Designing a minibinder against a bacterial GCN5-related N-acetyltransferase

The target is a bacterial GCN5-related N-acetyltransferase: MSSDKPHSPEIHIREMSIDDLAPVFHMGERLFTCDLYPFLYRTWDEWEVVGHYNTDPEFCLVAEADGRLAGFIIGTLISKASWTYGYIIWIGVEPEFHGCGIGHRLYDKMVDRMVAEGARYLIADTDPSNGPALRFFSGKGFSSEQDHVILTLNLHHNPQYQQVLKKHGSGSTVAKEHTPTRSKKRRTRTPAEPKTGKTEGVHPRDPAAAGGHGSCGSSKDSA

The starting binder is: MRERIREIVEGMSIEELEELAEYTRRRGLRNFEIAARAAIQYKRGYESALDFVLNFIMRILEQ

The two are predicted to dock like this:
């Protein structure tokens, strides 16, 4: 019987190395460059990759497909009171490698590690318009959507804050909605959650500090 | 400042960058090791790595 099925790439999941950081960052620039969604508040920037690598290298994994960098997953553990939860912050697979199970392999390896380190709960977040990510996580058993409200204030458009802006030399107005360098506009992985309930006991210091999902294809894994 | 960093990267050979990467590795200067390794990738033809290096170093210098 012929085994001449379409060739599946050999997939190897490993920890991110220092030489993966720039390539992973630029992969995310491609995967997370879709339109800004109203509910994305995390930004993909160099610090999202390097910061997590420096702090939680064991939760920074890459996938190789036939020896080529094909995807990555970034997560962390957060301990609150008596609970530890795993937070899957970024996952992305190069479009040319969609349909090969890479996202599932990255996810399964990450979860195995998170459970080994004591995680009792998993959290993932994505933009409500990101159907592929929602389907991926729903297929993994994520089911209880929790609402989170993100409120914004444009300081330059609010008369109440003009004196504060002038006090700190912000009177030279570039009325831009995106700040280009300091916190990086790359906060596109900000959790976007429909309001239905509360996140009791899991109050993340970091929904704003931990990055967000890019909307198109970043969590999409057509495995 | 960004242009100064570019000039430094452009002026260093791969061998000098490898020595810098090893020096910073041994001293635990992780962020500078990362920058040196990305600069080596740039020198070896990964053009986008230069933007990574420059943006990353600028962020380090701004704290």
């Amino acid at each position: 019987m012929s085994s001449d099925k379409p060739h599946s790439p050999e997939i190897h999941i490993r920890e991110m190395s220092i030489d993966d950081l720039a390539p992973v960052f630029h992969m995310g620039e491609r995967l997370f460059t879709c339109d800004l969604y109203p509910f994305l508040y995390r930004t993909w920037d160099e610090w999202e990759v390097v910061g997590h690598y420096n702090t939680d290298p064991e939760f920074c994994l890459v996938a190789e497909a036939d020896g080529r960098l094909a995807g990555f997953i970034i997560g962390t553990l957060i301990s609150k009171a008596s609970w530890t939860y795993g937070y899957i912050i970024w996952i992305g697979v190069e479009p040319e490698f969609h349909g090969c199970g890479i996202g599932h392999r990255l996810y399964d390896k990450m979860v195995d590690r998170m459970v080994a380190e004591g995680a009792r709960y998993l959290i993932a977040d994505t933009d409500p318009s990101n159907g592929p990510a929602l389907r991926f996580f729903s297929g993994k058993g994520f089911s209880s959507e929790q609402d989170h409200v993100i409120l914004t204030l444009n300081l330059h458009h609010n008369p109440q804050y003009q004196q504060v802006l002038k006090k700190h030399g912000s009177g030279s107005t570039v009325a831009k909605e995106h700040t280009p360098t300091r916190s990086k506009k790359r906060r596109t992985r900000t959790p976007a959650e429909p309001k239905t309930g509360k996140t009791e006991g899991v109050h993340p210091r970091d929904p704003a500090a931990a990055g967000g999902h890019g909307s198109c294809g970043s969590s999409k894994d057509s495995a | 400042m960004r242009e100064r960093i570019r000039e430094i990267v452009e002026g260093m050979s791969i061998e000098e960058l490898e020595e810098l990467a090893e020096y910073t590795r041994r001293r635990g200067l992780r962020n500078f090791e990362i920058a040196a390794r990305a600069a080596i990738q740039y020198k070896r033809g990964y053009e986008s790595a230069l933007d990574f290096v420059l943006n990353f170093i600028m962020r380090i210098l701004e704290q």

All structures and binding outcomes here are computed predictions, not measurements.

Is the binder better, worse or tied with arginine 37 to asparagine, alanine 38 to tyrosine, phenylalanine 52 to histidine and phenylalanine 56 to tryptophan? Far worse, by prediction. Originally, Arg37 forms a salt bridge with target Asp19, while the phenylalanines cover a greasy patch including target Leu21, Phe25, Trp47 and Val50. The variant cannot be placed reliably, so no single substitution takes the blame.

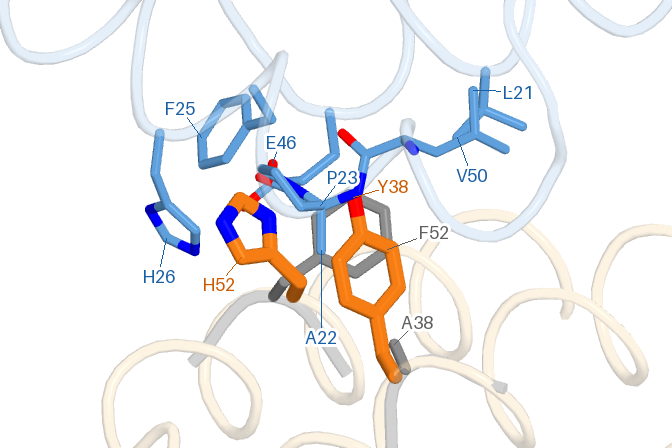
Phenylalanine 52 to histidine and alanine 38 to tyrosine, overlaid on the earlier pose, with old side chains gray, new ones orange and target residues, including Ala22 and Phe25, blue. These views use one predicted model apiece and draw its polar contacts as dashes; some don't hold up in repeat predictions, and the text doesn't count them.

Would glutamate 33 to lysine and tyrosine 46 to histidine compromise the binder's hold? Yes, severely, the prediction says. Glu33 lies against target Ile18, and binder Tyr46 covers target Ala22, Pro23 and His26. No dependable pose survives, perhaps because of the reversed charge or the smaller ring.

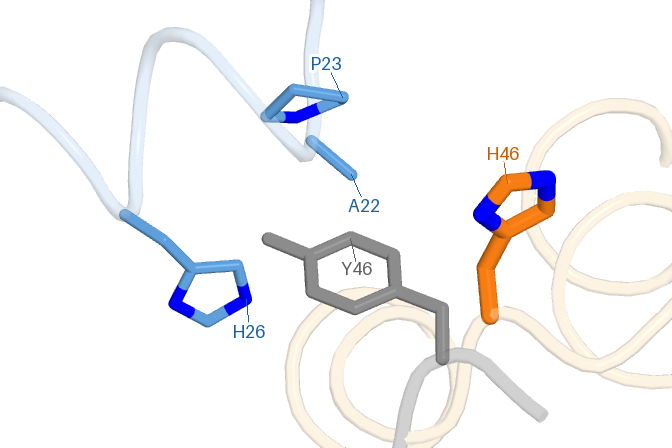
Tyrosine 46 to histidine beside target Ala22, Pro23 and His26.

What do glutamate 33 to methionine and arginine 37 to glycine mean for binding? Greatly reduced predicted binding, with no settled pose. Glycine cannot replace arginine's contacts with target Ile18 and Asp19, and its flexibility may also loosen the binder's third helix.

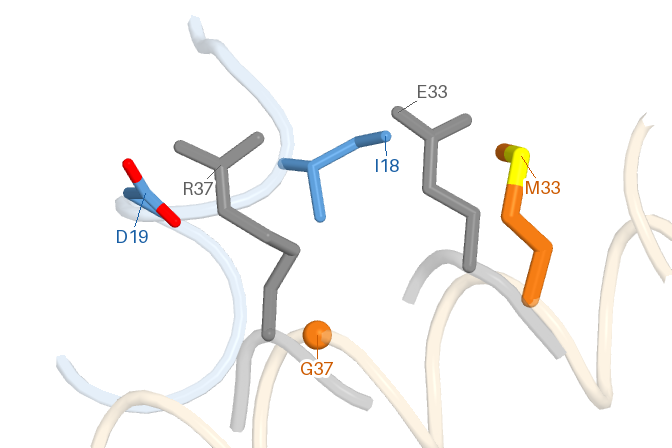
Arginine 37 to glycine and glutamate 33 to methionine near target Ile18 and Asp19.

How does a variant with arginine 30 to glutamine, phenylalanine 52 to tryptophan, phenylalanine 56 to tyrosine and arginine 59 to alanine rate? Far worse, as modelled. In the running best, Arg30 hydrogen-bonds to target Asn54 and Arg59 pairs with target Asp45. Alanine cannot make that salt bridge, and larger rings may crowd the interface, though the new pose is too uncertain to tell.

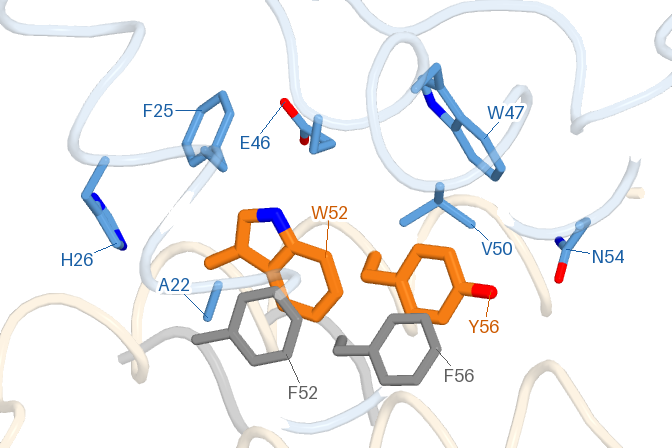
Phenylalanine 52 to tryptophan and phenylalanine 56 to tyrosine near target Phe25, Trp47 and Val50.

Is the hold likely to suffer from arginine 30 to tyrosine, glutamate 33 to lysine, arginine 37 to leucine and tyrosine 46 to glycine? Yes, a large loss is expected. No trustworthy complex emerges, possibly because leucine offers target Asp19 no charge and glycine has no side chain to cover target Pro23.

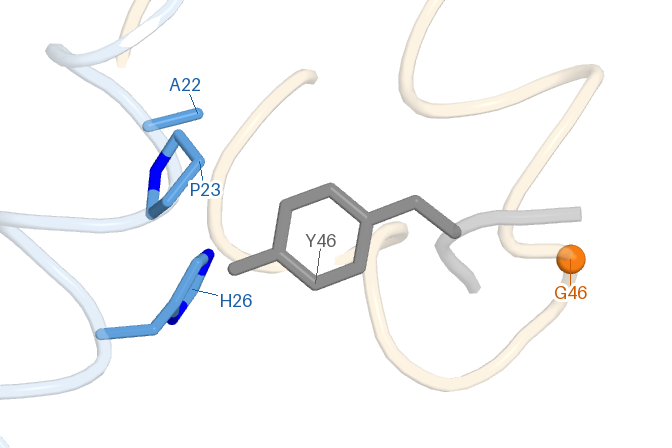
Tyrosine 46 to glycine, overlaid on the earlier pose, with target Ala22, Pro23 and His26.

What follows from glutamate 33 to methionine with alanine 38 to phenylalanine? Much weaker computed binding. Ala38 only grazes target Ala22, and a phenyl ring may overfill that gap. Without a reliable pose, the substitution beside target Ile18 is equally suspect.

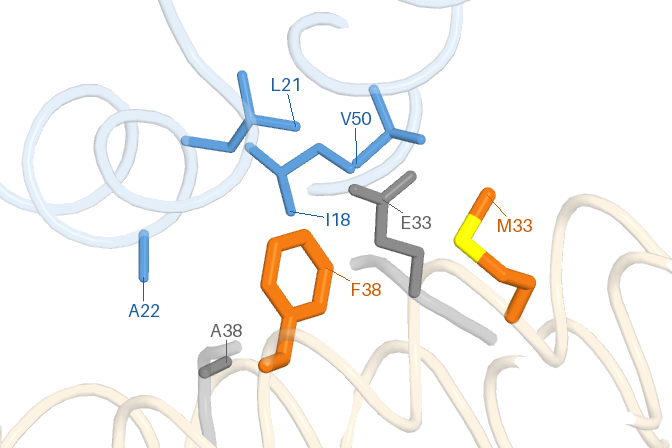
Alanine 38 to phenylalanine and glutamate 33 to methionine near target Ile18, Leu21 and Ala22.

Does glutamate 33 to aspartate with phenylalanine 52 to methionine come out ahead, behind or level? Far behind in the prediction, with its placement unresolved. Both substitutions look mild, but aspartate has less reach toward target Ile18, and flexible methionine may fit target Leu21, Phe25 and Val50 less snugly than a flat ring.

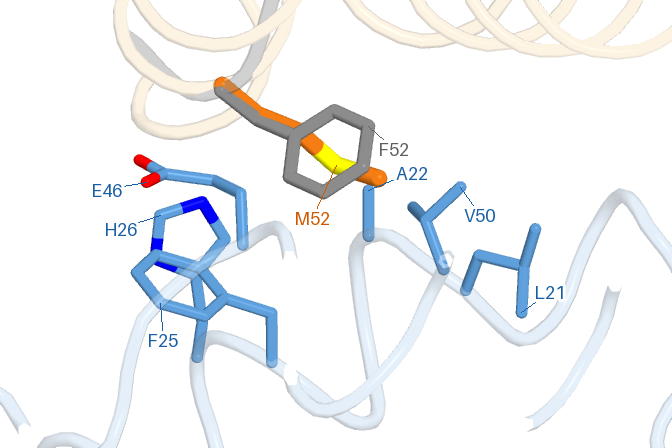
Phenylalanine 52 to methionine, overlaid on the earlier pose, with target Leu21, Phe25 and Val50.

Would phenylalanine 32 to tryptophan and tyrosine 46 to glutamine loosen the grip? Yes, it is predicted to weaken. Position 32 makes no lasting target contact with either ring. Binder Gln46 merely brushes target Pro23, where tyrosine also covers Ala22 and His26, so lost packing is the likelier cause.

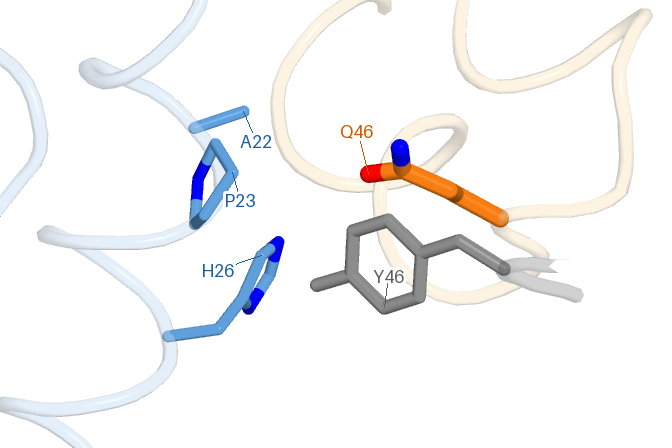
Tyrosine 46 to glutamine beside target Ala22, Pro23 and His26.

How does binding respond to glutamine 41 to alanine, alanine 49 to isoleucine, phenylalanine 56 to aspartate and arginine 59 to lysine? It falls sharply in the model, leaving no credible pose. Alanine cannot keep Gln41's hydrogen bond to the backbone of target Asp19. Aspartate would bring a negative charge near target Glu46 and nonpolar Val50, probably a poor match for both.

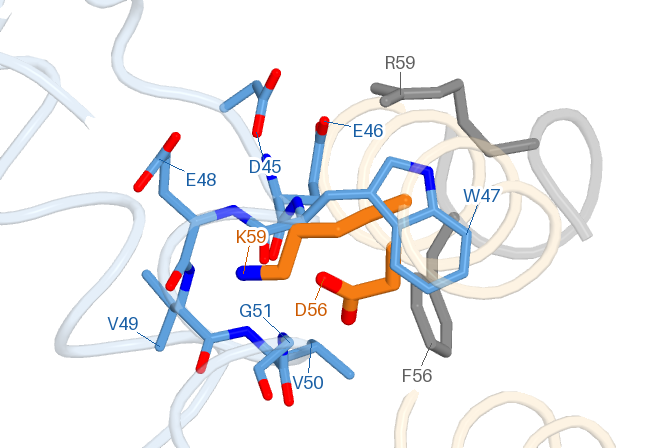
Arginine 59 to lysine and phenylalanine 56 to aspartate, overlaid on the earlier pose, with target Asp45, Glu46 and Trp47.

Is phenylalanine 52 to leucine with phenylalanine 56 to aspartate better, worse or a tie? Far worse, as computed, and the pose is again uncertain. This step removes both rings that rest on target Val50, plausibly stripping much of the interface's hydrophobic core.

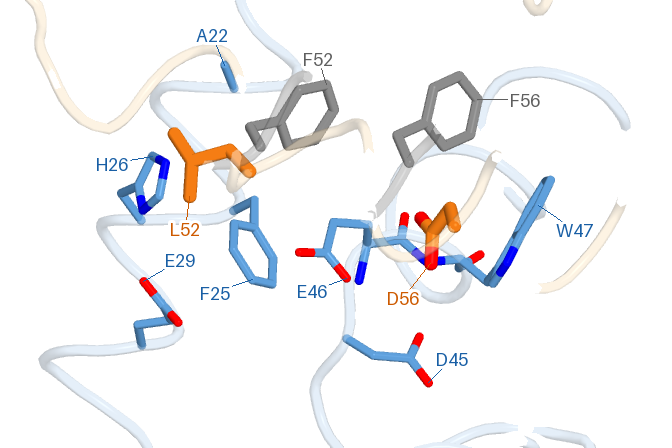
Phenylalanine 52 to leucine and phenylalanine 56 to aspartate, overlaid on the earlier pose, with target Phe25, Glu46 and Trp47.

Would arginine 30 to phenylalanine, tyrosine 46 to asparagine, phenylalanine 52 to leucine and arginine 59 to methionine undermine the hold? Yes, the predicted loss is large. The arginines that bond to target Asn54 and Asp45 disappear, as do the rings against target Ala22. With no convincing pose, their effects cannot be separated.

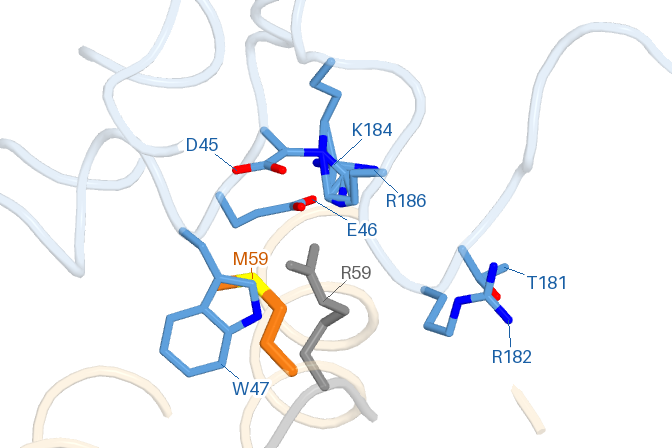
Arginine 59 to methionine, overlaid on the earlier pose, with target Asp45, Trp47 and Lys184.

What is the consequence of glutamate 10 to glutamine and alanine 38 to valine? Enhanced predicted binding, and both carry forward into a new running best. Valine settles against target Ala22, which alanine hardly reaches, while position 10 stays off the interface. Binder Tyr46 gains a hydrogen bond to target His26, although Ser48 loses its backbone bond to that residue and Ile34 leaves target Val50. A modest nonpolar addition probably fills the gap, but this step does not isolate it.

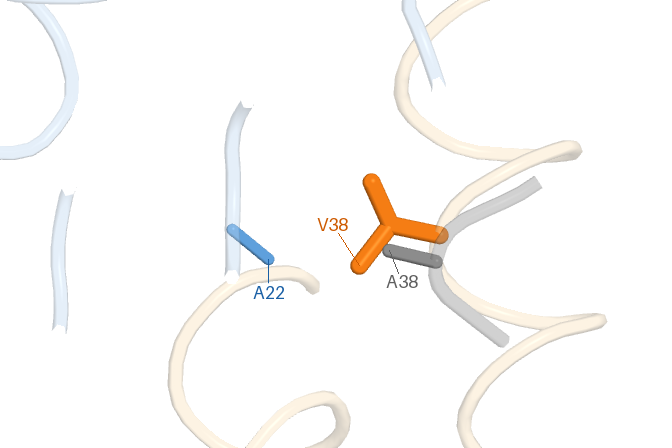
Alanine 38 to valine beside target Ala22.

Where do arginine 30 to lysine and asparagine 31 to leucine stand against the running best? Roughly tied in the prediction, so neither is kept. Hydrogen bonds to target Asn54 give way to packing, Lys30 against target Ile18 and Tyr53, and Leu31 against target Trp47. Val38 also loses contact with target Ala22, and the gains and losses seem to cancel.

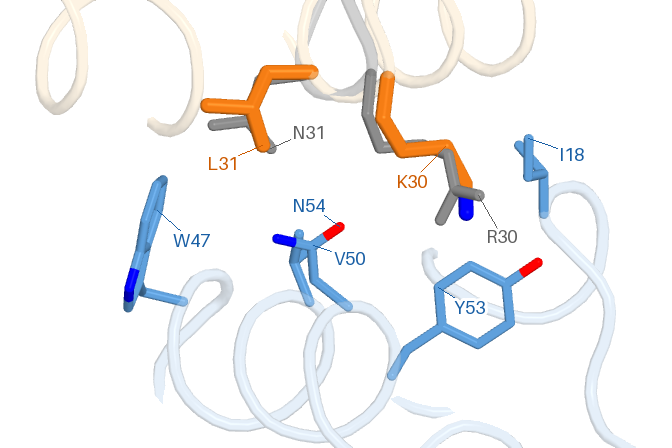
Arginine 30 to lysine and asparagine 31 to leucine near target Ile18, Trp47, Tyr53 and Asn54.

Would glutamate 33 to leucine, tyrosine 46 to glutamine, alanine 49 to serine and arginine 59 to glutamate compromise the hold? Yes, badly, as modelled. Leu33 still meets target Ile18, but the binder shifts, Gln46 loses tyrosine's contacts and Phe52 leaves target Leu21. Position 59 trades its salt bridge with target Asp45 for one with Arg182 and lands near target Glu46, where like charges may repel.

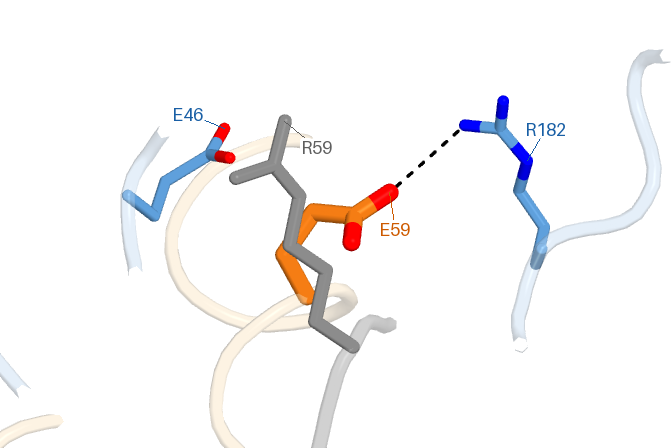
Arginine 59 to glutamate, with the old binder overlaid on the new pose, near target Glu46 and Arg182.

What happens with tyrosine 46 to glycine and phenylalanine 56 to leucine? Predicted binding drops steeply. Leucine still reaches target Trp47 and Val50, whereas glycine gives up the packing and hydrogen bonds around target Ala22 and His26. Binder Glu33 and Ile34 also come away from target Ile18. The missing tyrosine looks the likelier cause.

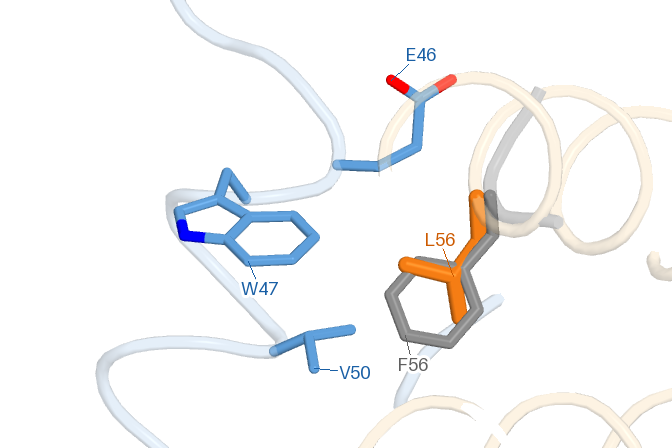
Phenylalanine 56 to leucine beside target Glu46, Trp47 and Val50.

Is the combination of phenylalanine 32 to tryptophan, serine 48 to tyrosine, aspartate 51 to glutamine and phenylalanine 56 to leucine better, worse or tied? Better, by prediction, and all four join the running best. Where serine touches only target His26, Tyr48 spreads across Ala22, Pro23 and His26. That may outweigh losing Arg59's salt bridge to target Asp45 and Tyr46's hydrogen bond to target Ala22, though no substitution is tested alone.

Trp32 stays off the interface, and Gln51 only skims target Glu46, perhaps easing repulsion. Leu56 keeps contact with target Trp47 but not Val50, and its tolerance here suggests that glycine is the main problem in the previous step.

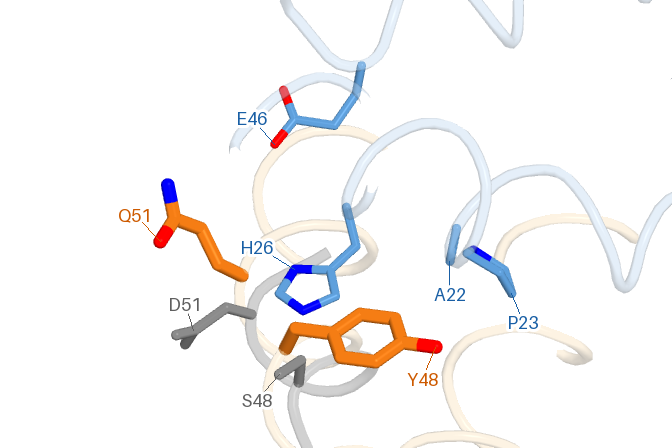
Serine 48 to tyrosine and aspartate 51 to glutamine near target Ala22, Pro23, His26 and Glu46.

Would glutamine 41 to arginine and tyrosine 48 to valine weaken the hold? Yes, greatly, the model suggests. Arg41 leans on target Pro23 instead of hydrogen-bonding to the Asp19 backbone, and Val48 reaches only target His26. Either loss could matter, and neither substitution is kept.

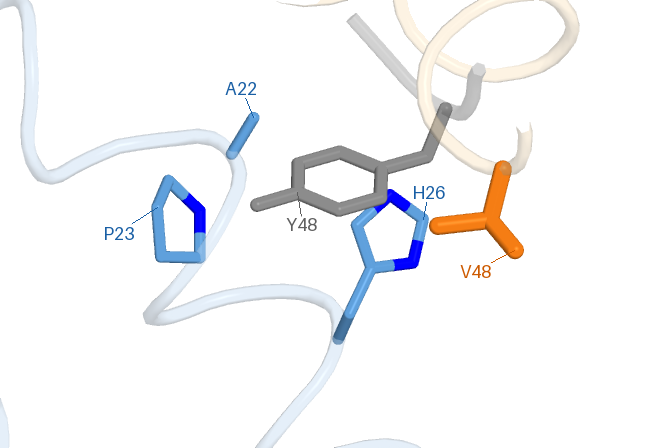
Tyrosine 48 to valine beside target Ala22, Pro23 and His26.

The overall best carries Gln10, Trp32, Val38, Tyr48, Gln51 and Leu56. It has a confidently modelled interface and is predicted to bind far better than the start. Its sequence is: MRERIREIVQGMSIEELEELAEYTRRRGLRNWEIAARVAIQYKRGYEYALQFVLNLIMRILEQ

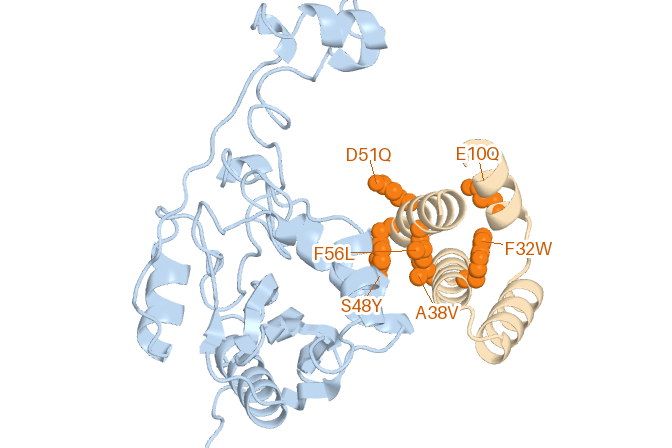
The final complex, with the target pale blue, the binder pale orange and side chains that differ from the start as orange spheres.

The predictions favor a binder that covers this target's helical, largely nonpolar patch. Binder Phe52 sits centrally against target Leu21, Phe25 and Val50, with Ile34 beside target Ile18 and a hydrophobic residue at 56, leucine or phenylalanine, against target Trp47. They also favor a compact valine at 38 against target Ala22, and a tyrosine across target Ala22, Pro23 and His26, supplied first by position 46 and finally by 48.

Around that core, the favored design keeps polar partners: Asn31 for target Asn54, Arg37 and Gln41 for target Asp19, and Asn55 for target Glu46. The predictions argue against replacing binder Glu33, Arg37, Tyr46 or Phe52, putting large rings at 38, or placing acids at 56 or 59 near target Glu46. Each of those warnings comes from combined substitutions, so each remains an inference.